A tyrosine stands apart on the surface we are looking at today: it sits in a loop, while the rest of the site lies on helices and strands. It belongs to our target, a YbgC/FadM family acyl-CoA thioesterase from Alphaproteobacteria, and facing it is an 86-residue minibinder. Every structure and effect described here comes from a computer model, plausible but unverified by experiment.

The target sequence, possibly one domain of the protein, is: MKTFLYSHLVCYEDTDAGGVVYHSKYLNFAEQARMSFLHENGITCKEMAQSEKPCGFMIKHCEIDFKRPGCLEDELIVETTLLELRGAEFDCLQVVKRGEETLVEMKLQVVCVTPAGRPTRIPENIRTKLAEIS

The starting binder is: GLSLSELAASRHRKMRLSAELYQFWRQQQQRRRAMLEYIAELARRAGNGDAPAAEQLRQARRDFRQFERQFDQEFLERLARNNARH

In silico complex, binder last:
Amino acid sequence: MKTFLYSHLVCYEDTDAGGVVYHSKYLNFAEQARMSFLHENGITCKEMAQSEKPCGFMIKHCEIDFKRPGCLEDELIVETTLLELRGAEFDCLQVVKRGEETLVEMKLQVVCVTPAGRPTRIPENIRTKLAEIS
Amino acid sequence: GLSLSELAASRHRKMRLSAELYQFWRQQQQRRRAMLEYIAELARRAGNGDAPAAEQLRQARRDFRQFERQFDQEFLERLARNNARH
Repeated sequence: MKTFLYSHLVCYEDTDAGGVVYHSKYLNFAEQARMSFLHENGITCKEMAQSEKPCGFMIKHCEIDFKRPGCLEDELIVETTLLELRGAEFDCLQVVKRGEETLVEMKLQVVCVTPAGRPTRIPENIRTKLAEIS
Repeated sequence: GLSLSELAASRHRKMRLSAELYQFWRQQQQRRRAMLEYIAELARRAGNGDAPAAEQLRQARRDFRQFERQFDQEFLERLARNNARH
């Protein structure tokens, strides 16, 4: 089981007037980290959308635990770990850290969908790549 | 006093994000991106000496900050409401 790292420096645009990160911004950081995680493993949204059977990933469910606030100029690391791989979906854990401190923990179910938004099996070439890192 | 974000964080707990709330968040990200693109364009023009753009930039930045605050408040309120049975 491999954990992937994505770095983000908290900027003014991420924070309220008191310098505290908006809760919804953690979804932005998580999305960026997931895109980076997929890209590092040779999985691109463009290739999935342009394949013989077009598809893409969407979030089916997410659990969020806000433990501590992030602040202006914090250096955040988003850790992404693939938990379970199924036919049409996978689960992942994303943890936002400041040093050794866990700020936010997210558990996500990511589902492969057709252009119409219906669940579909993860293409075999992509499934092989995901299986290598689970 | 504490900011709205700090007050919400003091009520920290594990929360489930429904598919509908996640789609609401995604739709607001499109609006956010459009506002940032407009701000970036105004900033470029103001940097080149366009005085009307400099004034528009100040207003666009105020609008963006208000949008971010209002959206985060709405997002947190919906999230808390969906989990109020705990």

That tyrosine is the target's Y22. The binder's third helix lies against it and against target H23 and S24, while its second helix meets target L27, N28, E31 and R34. The loop after its first helix runs along the target strand holding C62 and I64, joined by backbone hydrogen bonds. Each round mutates the best design so far, the incumbent, and is judged against it. Mutations always refer to the binder.

Let's talk about R32Y. It leaves predicted binding about the same. The arginine, in the second helix, sits near another positive charge, target K25, and the tyrosine rests against that lysine instead. Removing a repulsion sounds useful, but this one seems to cost little, and the starting design stays.

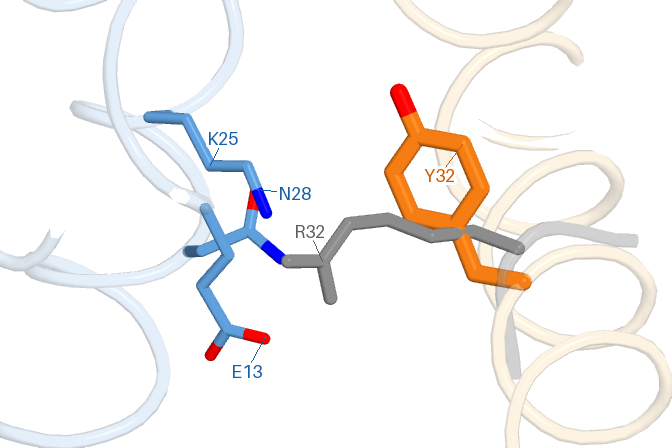
R32Y beside target E13, K25 and N28, with the old side chain gray, the new one orange and the target's residues blue. In every panel, a dashed line is a polar contact in that particular model; the discussion ignores those that don't recur across predictions.

The predicted affinity conferred by R32S roughly equals the incumbent's. Serine also removes the charge, but makes no lasting contact with the target. With three very different side chains faring alike, position 32 looks permissive, and we keep the arginine.

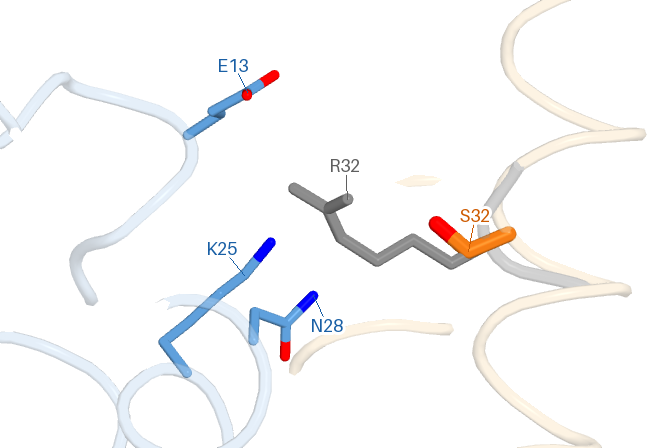
R32S with target E13, K25 and N28.

When H12E/Q29I/L36H/R65G is introduced, predicted binding is essentially unchanged. In the first helix, position 12 lets go of target K67. In the second, position 29 trades a hydrogen bond to target N28 for contact with S24, and H36 reaches target E13. Glycine drops a faint contact in the third helix, and the binder repositions. Gains and losses may cancel; the incumbent stays.

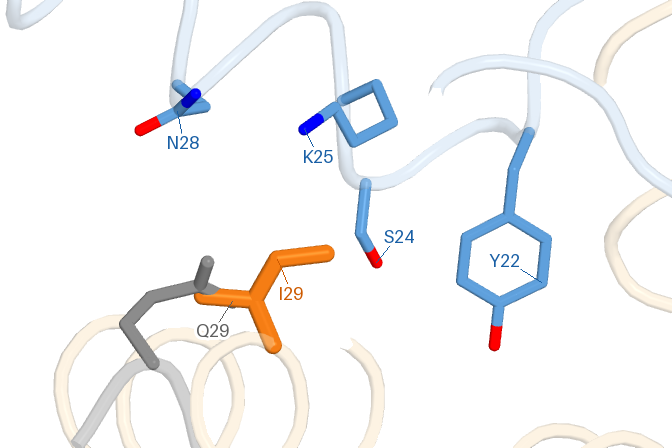
Q29I with target Y22, S24, K25 and N28.

With R16A/Q23H/R65Q/L76G, the binder is predicted to bind less readily, and the model cannot place it reliably. The mutations remove loop residue R16's salt bridge to target E63 and L76's contact with target H23, whereas Q23 and R65 only graze the target. Glycine may also loosen the third helix, but we cannot single out a cause.

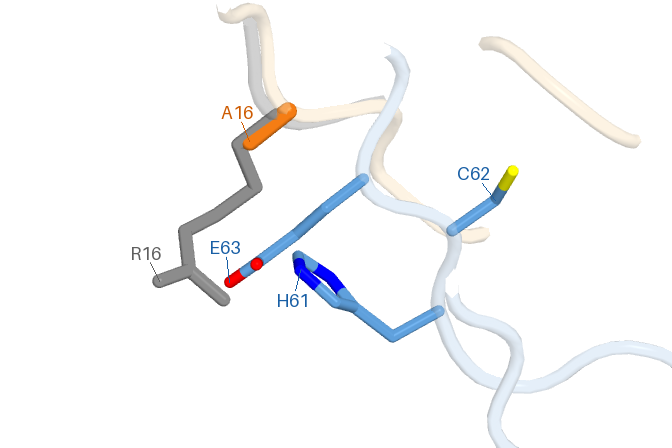
R16A with target H61, C62 and E63.

Now consider D72N. It helps predicted binding. The aspartate, in the third helix, touches target Y22 and H23 and hydrogen-bonds to S24 and the nearby backbone. Asparagine keeps the Y22 contact and the S24 side-chain bond, but loses the backbone bonds. Elsewhere, binder W25 gains a bond to target N28, while binder R16 and Y22 lose polar contacts. That mixed picture does not explain the gain; perhaps a neutral amide is cheaper to bury than a charge. This becomes the incumbent.

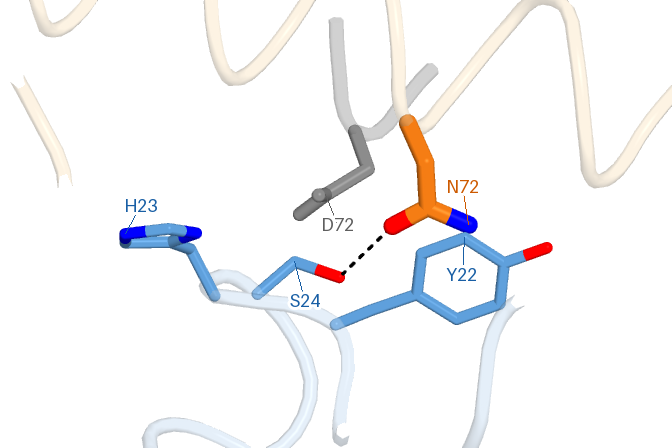
D72N with target Y22, H23 and S24.

The predicted affinity of R13K/K14R/R16N/L79A trails the incumbent's. Around the loop, things look promising: K13 bonds to the backbone of target F66, R14 forms a salt bridge with target D65, and N16 bonds to target H61. But alanine gives up L79's contact with F66, the binder settles differently, and its W25 loses the bond to target N28. New polar contacts need not add up to a better interface.

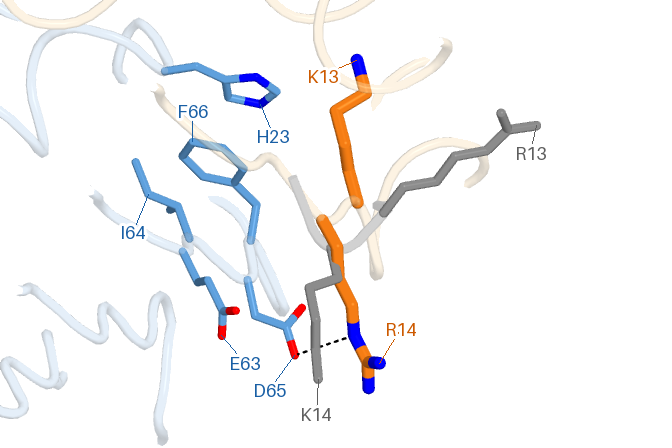
K14R and R13K with target H23, E63, I64, D65 and F66.

Introducing Q23V leaves predicted binding essentially where it was. This second-helix glutamine only brushes target M58, and valine has no regular partner at all. The position appears peripheral, and the glutamine stays.

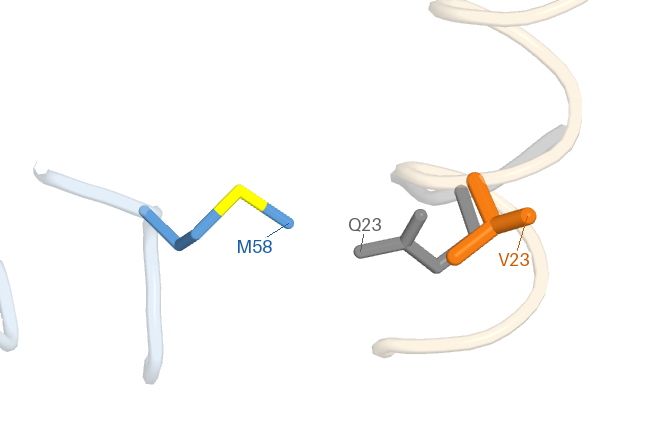
Q23V with target M58.

With L4P/K14R/M15L/L17I, the binder is expected to bind more readily. Position 4 stays out of contact. R14 leaves target E63 and D65 for a salt bridge with E105, though near the positive K107. L15 preserves methionine's backbone bond to target I64 and its contact with F66. I17 keeps the backbone bond to target C62 and the contacts with L27 and C62, and adds I64. Binder Y22 also picks up target L27 and R34. A snugger hydrophobic fit along the strand is plausible, but the credit is shared, and all four are carried forward.

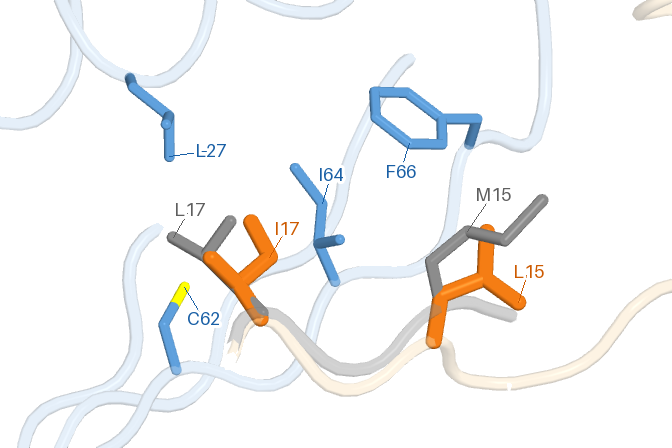
L17I and M15L with target L27, C62, I64 and F66.

Let's turn to W25Y. It hurts predicted binding. From the second helix, tryptophan spreads across target L27, N28 and E31, hydrogen-bonding to N28 and the backbone of S24. Tyrosine still touches L27 and bonds to N28, but covers less and loses the S24 bond. The larger indole ring apparently fits this surface better, so we keep it.

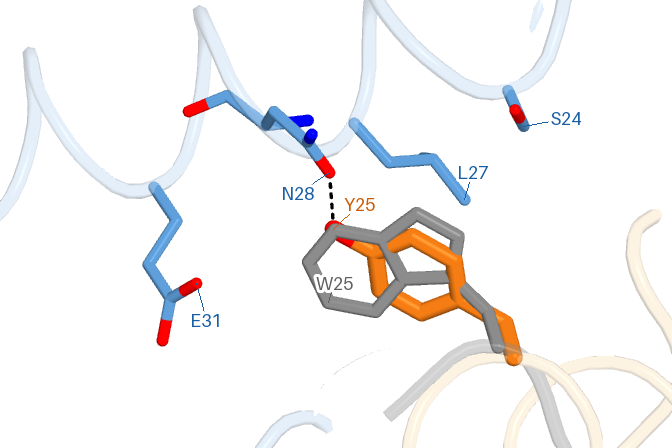
W25Y with target S24, L27, N28 and E31.

P4L confers about the same computed affinity as the incumbent. This restores the original first-helix leucine, and neither residue holds on to the target. The proline stays, but the earlier gain probably came from the loop mutations that accompanied it.

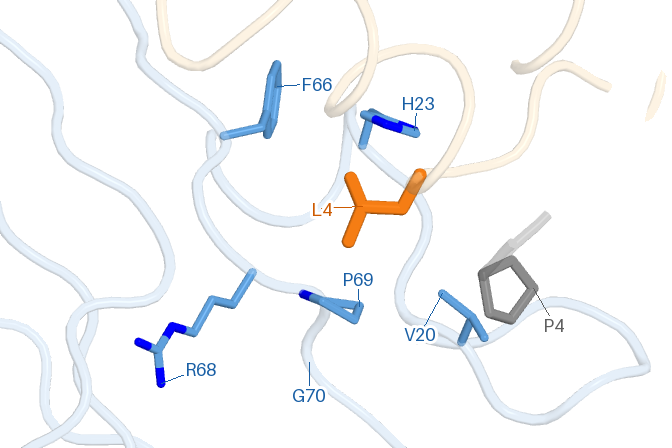
P4L with target V20, H23, F66, R68, P69 and G70, the old binder laid onto the new pose.

When R16S goes in, predicted binding is much the same. In the incumbent, this arginine lies against target H61 and hydrogen-bonds to it; serine bonds to target E63 instead. A small polar residue evidently can serve at this loop position, though we retain arginine.

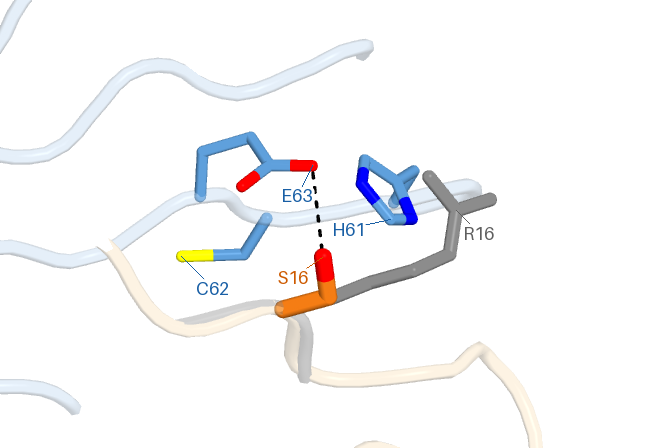
R16S with target H61, C62 and E63.

Carrying P4R/R13S/R14E/L15V, the binder is predicted to bind less readily. Positions 4 and 13 only skim the target. Reversing the charge at 14 removes the salt bridge with target E105 and puts a glutamate beside the negative E63. V15 keeps its backbone bond, but binder I17 slips off target L27. Charge repulsion is a reasonable suspect, though it is not tested alone.

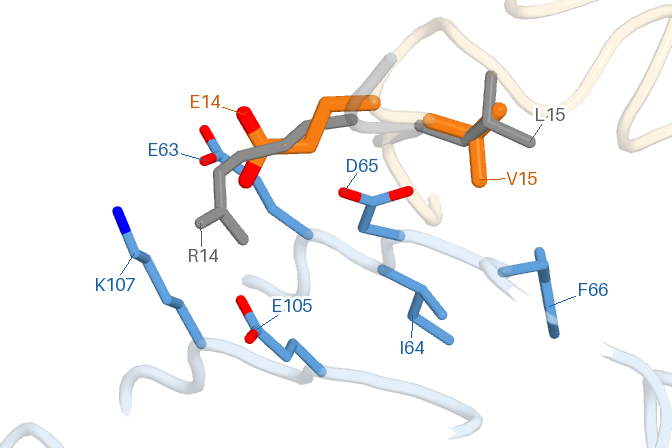
R14E and L15V with target E63, I64, D65, F66, E105 and K107.

Next, let's look at E68M. It helps predicted binding. The third-helix glutamate makes only glancing contact with target E13 and Y22, while methionine settles against that tyrosine. A flexible, nonpolar chain likely suits the aromatic ring better, and it removes a negative charge near E13. Binder F64 now reaches E13, and binder H12 and N72 gain hydrogen bonds to target K67 and the S24 backbone, respectively. We have a new incumbent.

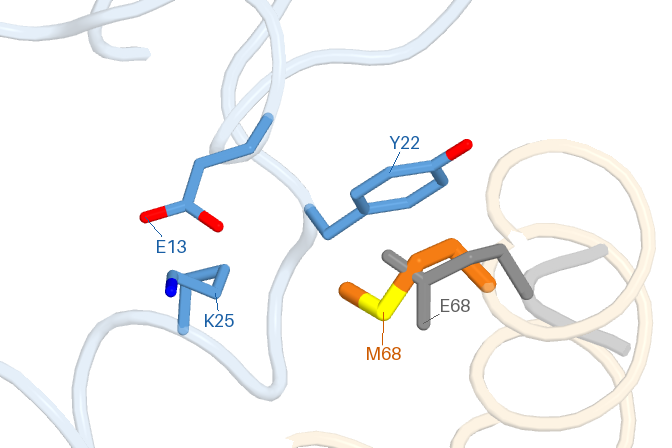
E68M with target E13, Y22 and K25.

The predicted affinity of L15I/F75M falls far below the incumbent's. Isoleucine reproduces leucine's contacts in the loop. In the third helix, however, F75 spans target S24 and L27, and methionine reaches only S24. Binder F64 and M68 also lose target E13 and Y22, suggesting that this helix is less well seated. Either mutation could contribute.

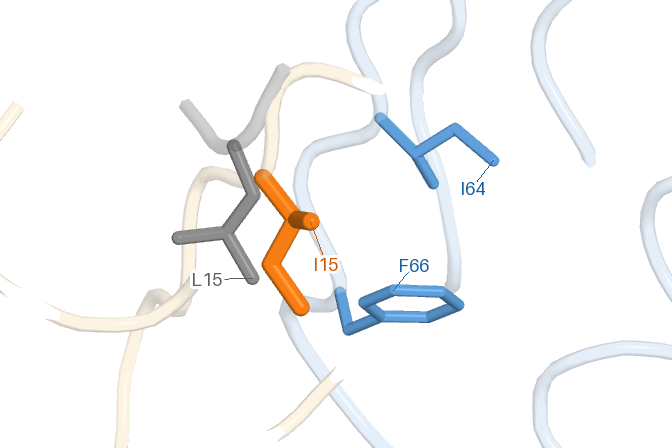
L15I with target I64 and F66.

When L79R is introduced, predicted binding is greatly weakened, and no dependable placement emerges. This third-helix leucine only grazes target F66 in the incumbent, so its contacts hardly explain the size of the loss. A long, charged side chain may be unwelcome beside that aromatic ring, or may disturb the binder's own packing.

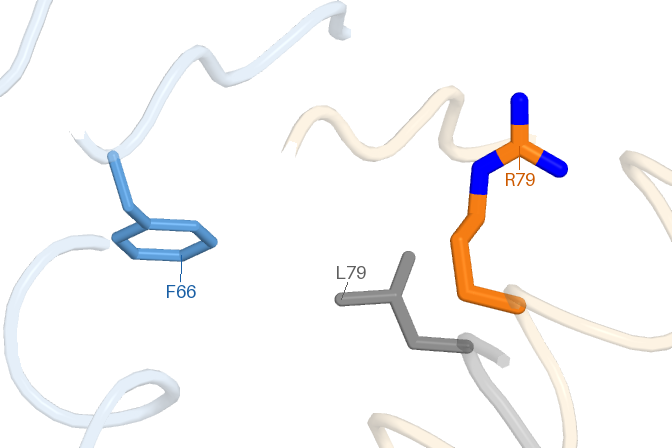
L79R with target F66.

With S10N/Y22G/Q29R/F75H, the binder is expected to bind far less readily, again without a trustworthy arrangement. S10 is marginal, but glycine strips away binder Y22, which touches target L27 and I59 and hydrogen-bonds to R34. Also replaced are Q29, which bonds to target N28, and F75, which lies over L27. Losing hydrophobic cover on both helices could well be too much, though the blame cannot be divided.

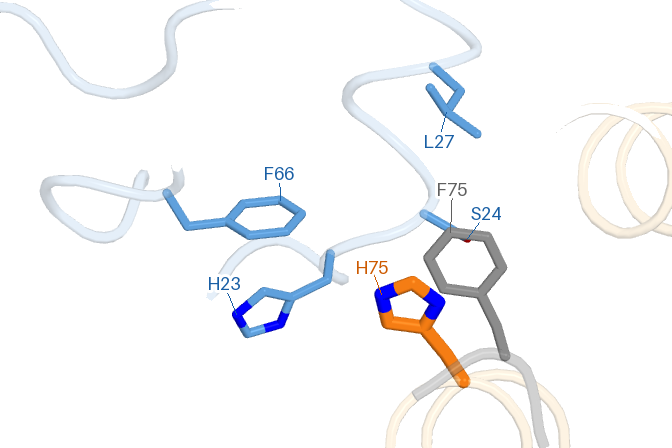
F75H with target H23, S24, L27 and F66, the variant laid onto the earlier design's pose.

Let's talk about F75L. It hurts predicted binding. Like methionine before it, leucine touches target S24 but misses L27, and binder Y22 loses L27 as well. Here the position is changed alone, and being hydrophobic appears insufficient: the reach and flat face of phenylalanine seem to matter.

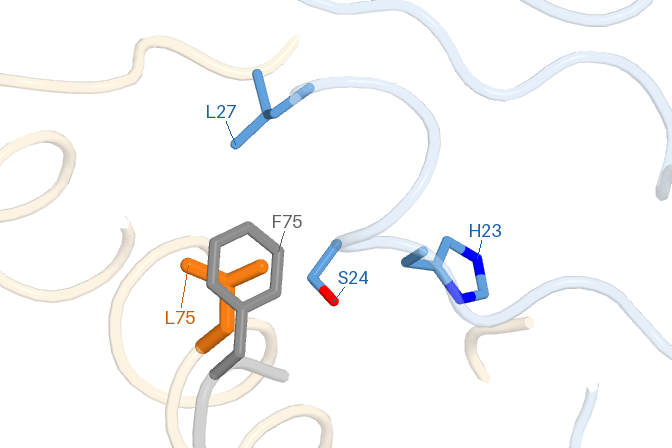
F75L with target H23, S24 and L27.

The affinity computed for I17Y trails the incumbent's by a wide margin. Isoleucine nestles among target L27, C62 and I64, with its backbone bonded to C62. Tyrosine loses all of that and merely brushes H61. The space probably takes a compact aliphatic group, and a bulky ring pulls this part of the loop off the strand.

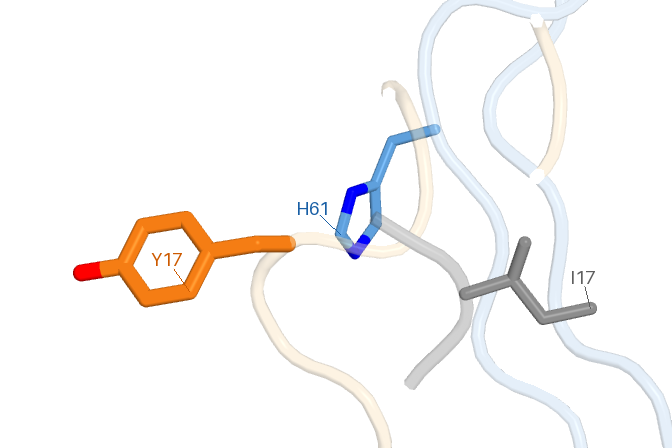
I17Y with target H61, the old binder laid onto the new pose.

When Q29D/F64Y is introduced, predicted binding improves. Aspartate keeps the hydrogen bond to target N28, although it brings a negative charge near E31. In the third helix, tyrosine keeps phenylalanine's contact with target E13 and adds a hydrogen bond to its backbone. Binder M68 gains target K25, and binder W25 gains contact with S24 while losing its bond to N28. The new hydroxyl is an appealing explanation, but neither mutation is tested alone. Both are kept.

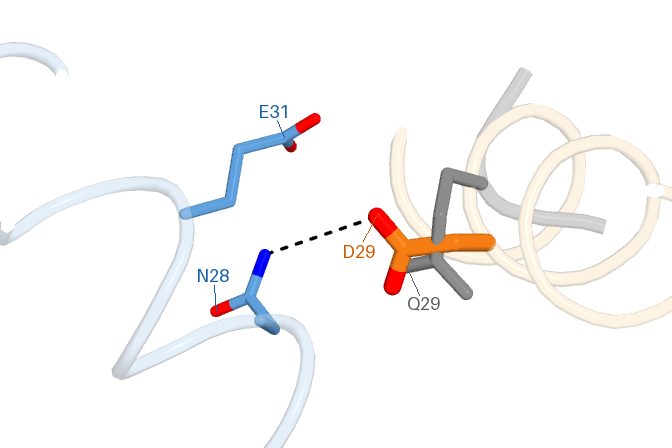
Q29D with target N28 and E31.

That gives us the best design overall, combining D72N, L4P/K14R/M15L/L17I, E68M and Q29D/F64Y. It is predicted to bind far better than the start, with a confidently modelled interface.

Its sequence is: GLSPSELAASRHRRLRISAELYQFWRQQDQRRRAMLEYIAELARRAGNGDAPAAEQLRQARRDYRQFMRQFNQEFLERLARNNARH

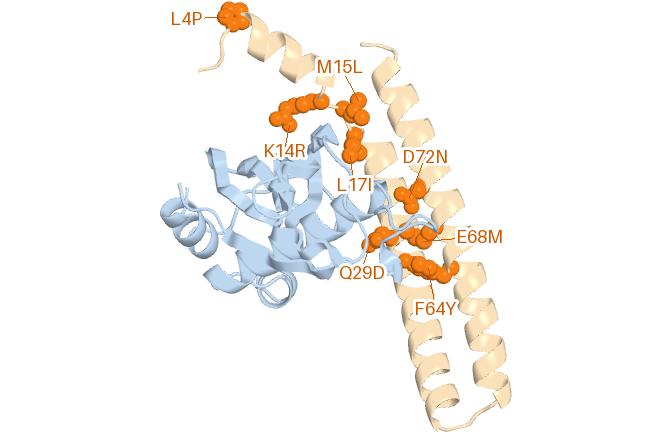
The final complex, with the target pale blue, the binder pale orange and the side chains that differ from the start as orange spheres.

So what does this target want? The predictions favor a binder loop whose backbone pairs with target C62 and I64, with a compact aliphatic residue such as isoleucine at 17 and a hydrophobic one such as leucine at 15. Arginine at 14 suits the acidic neighborhood, though the evidence comes from combined mutations. Around target L27, they favor aromatic side chains: tryptophan at 25, phenylalanine at 75 and, less directly tested, tyrosine at 22.

Along the third helix, the predictions favor uncharged partners for target Y22 and S24, namely methionine at 68 and asparagine at 72. Tyrosine at 64, facing target E13, is favored as a pair with aspartate at 29, facing N28. Binder positions 4, 16, 23 and 32 tolerate the single substitutions tried. The things to avoid, by these predictions, are a bulky ring at 17, smaller side chains at 25 or 75, arginine at 79 and, probably, a negative charge at 14.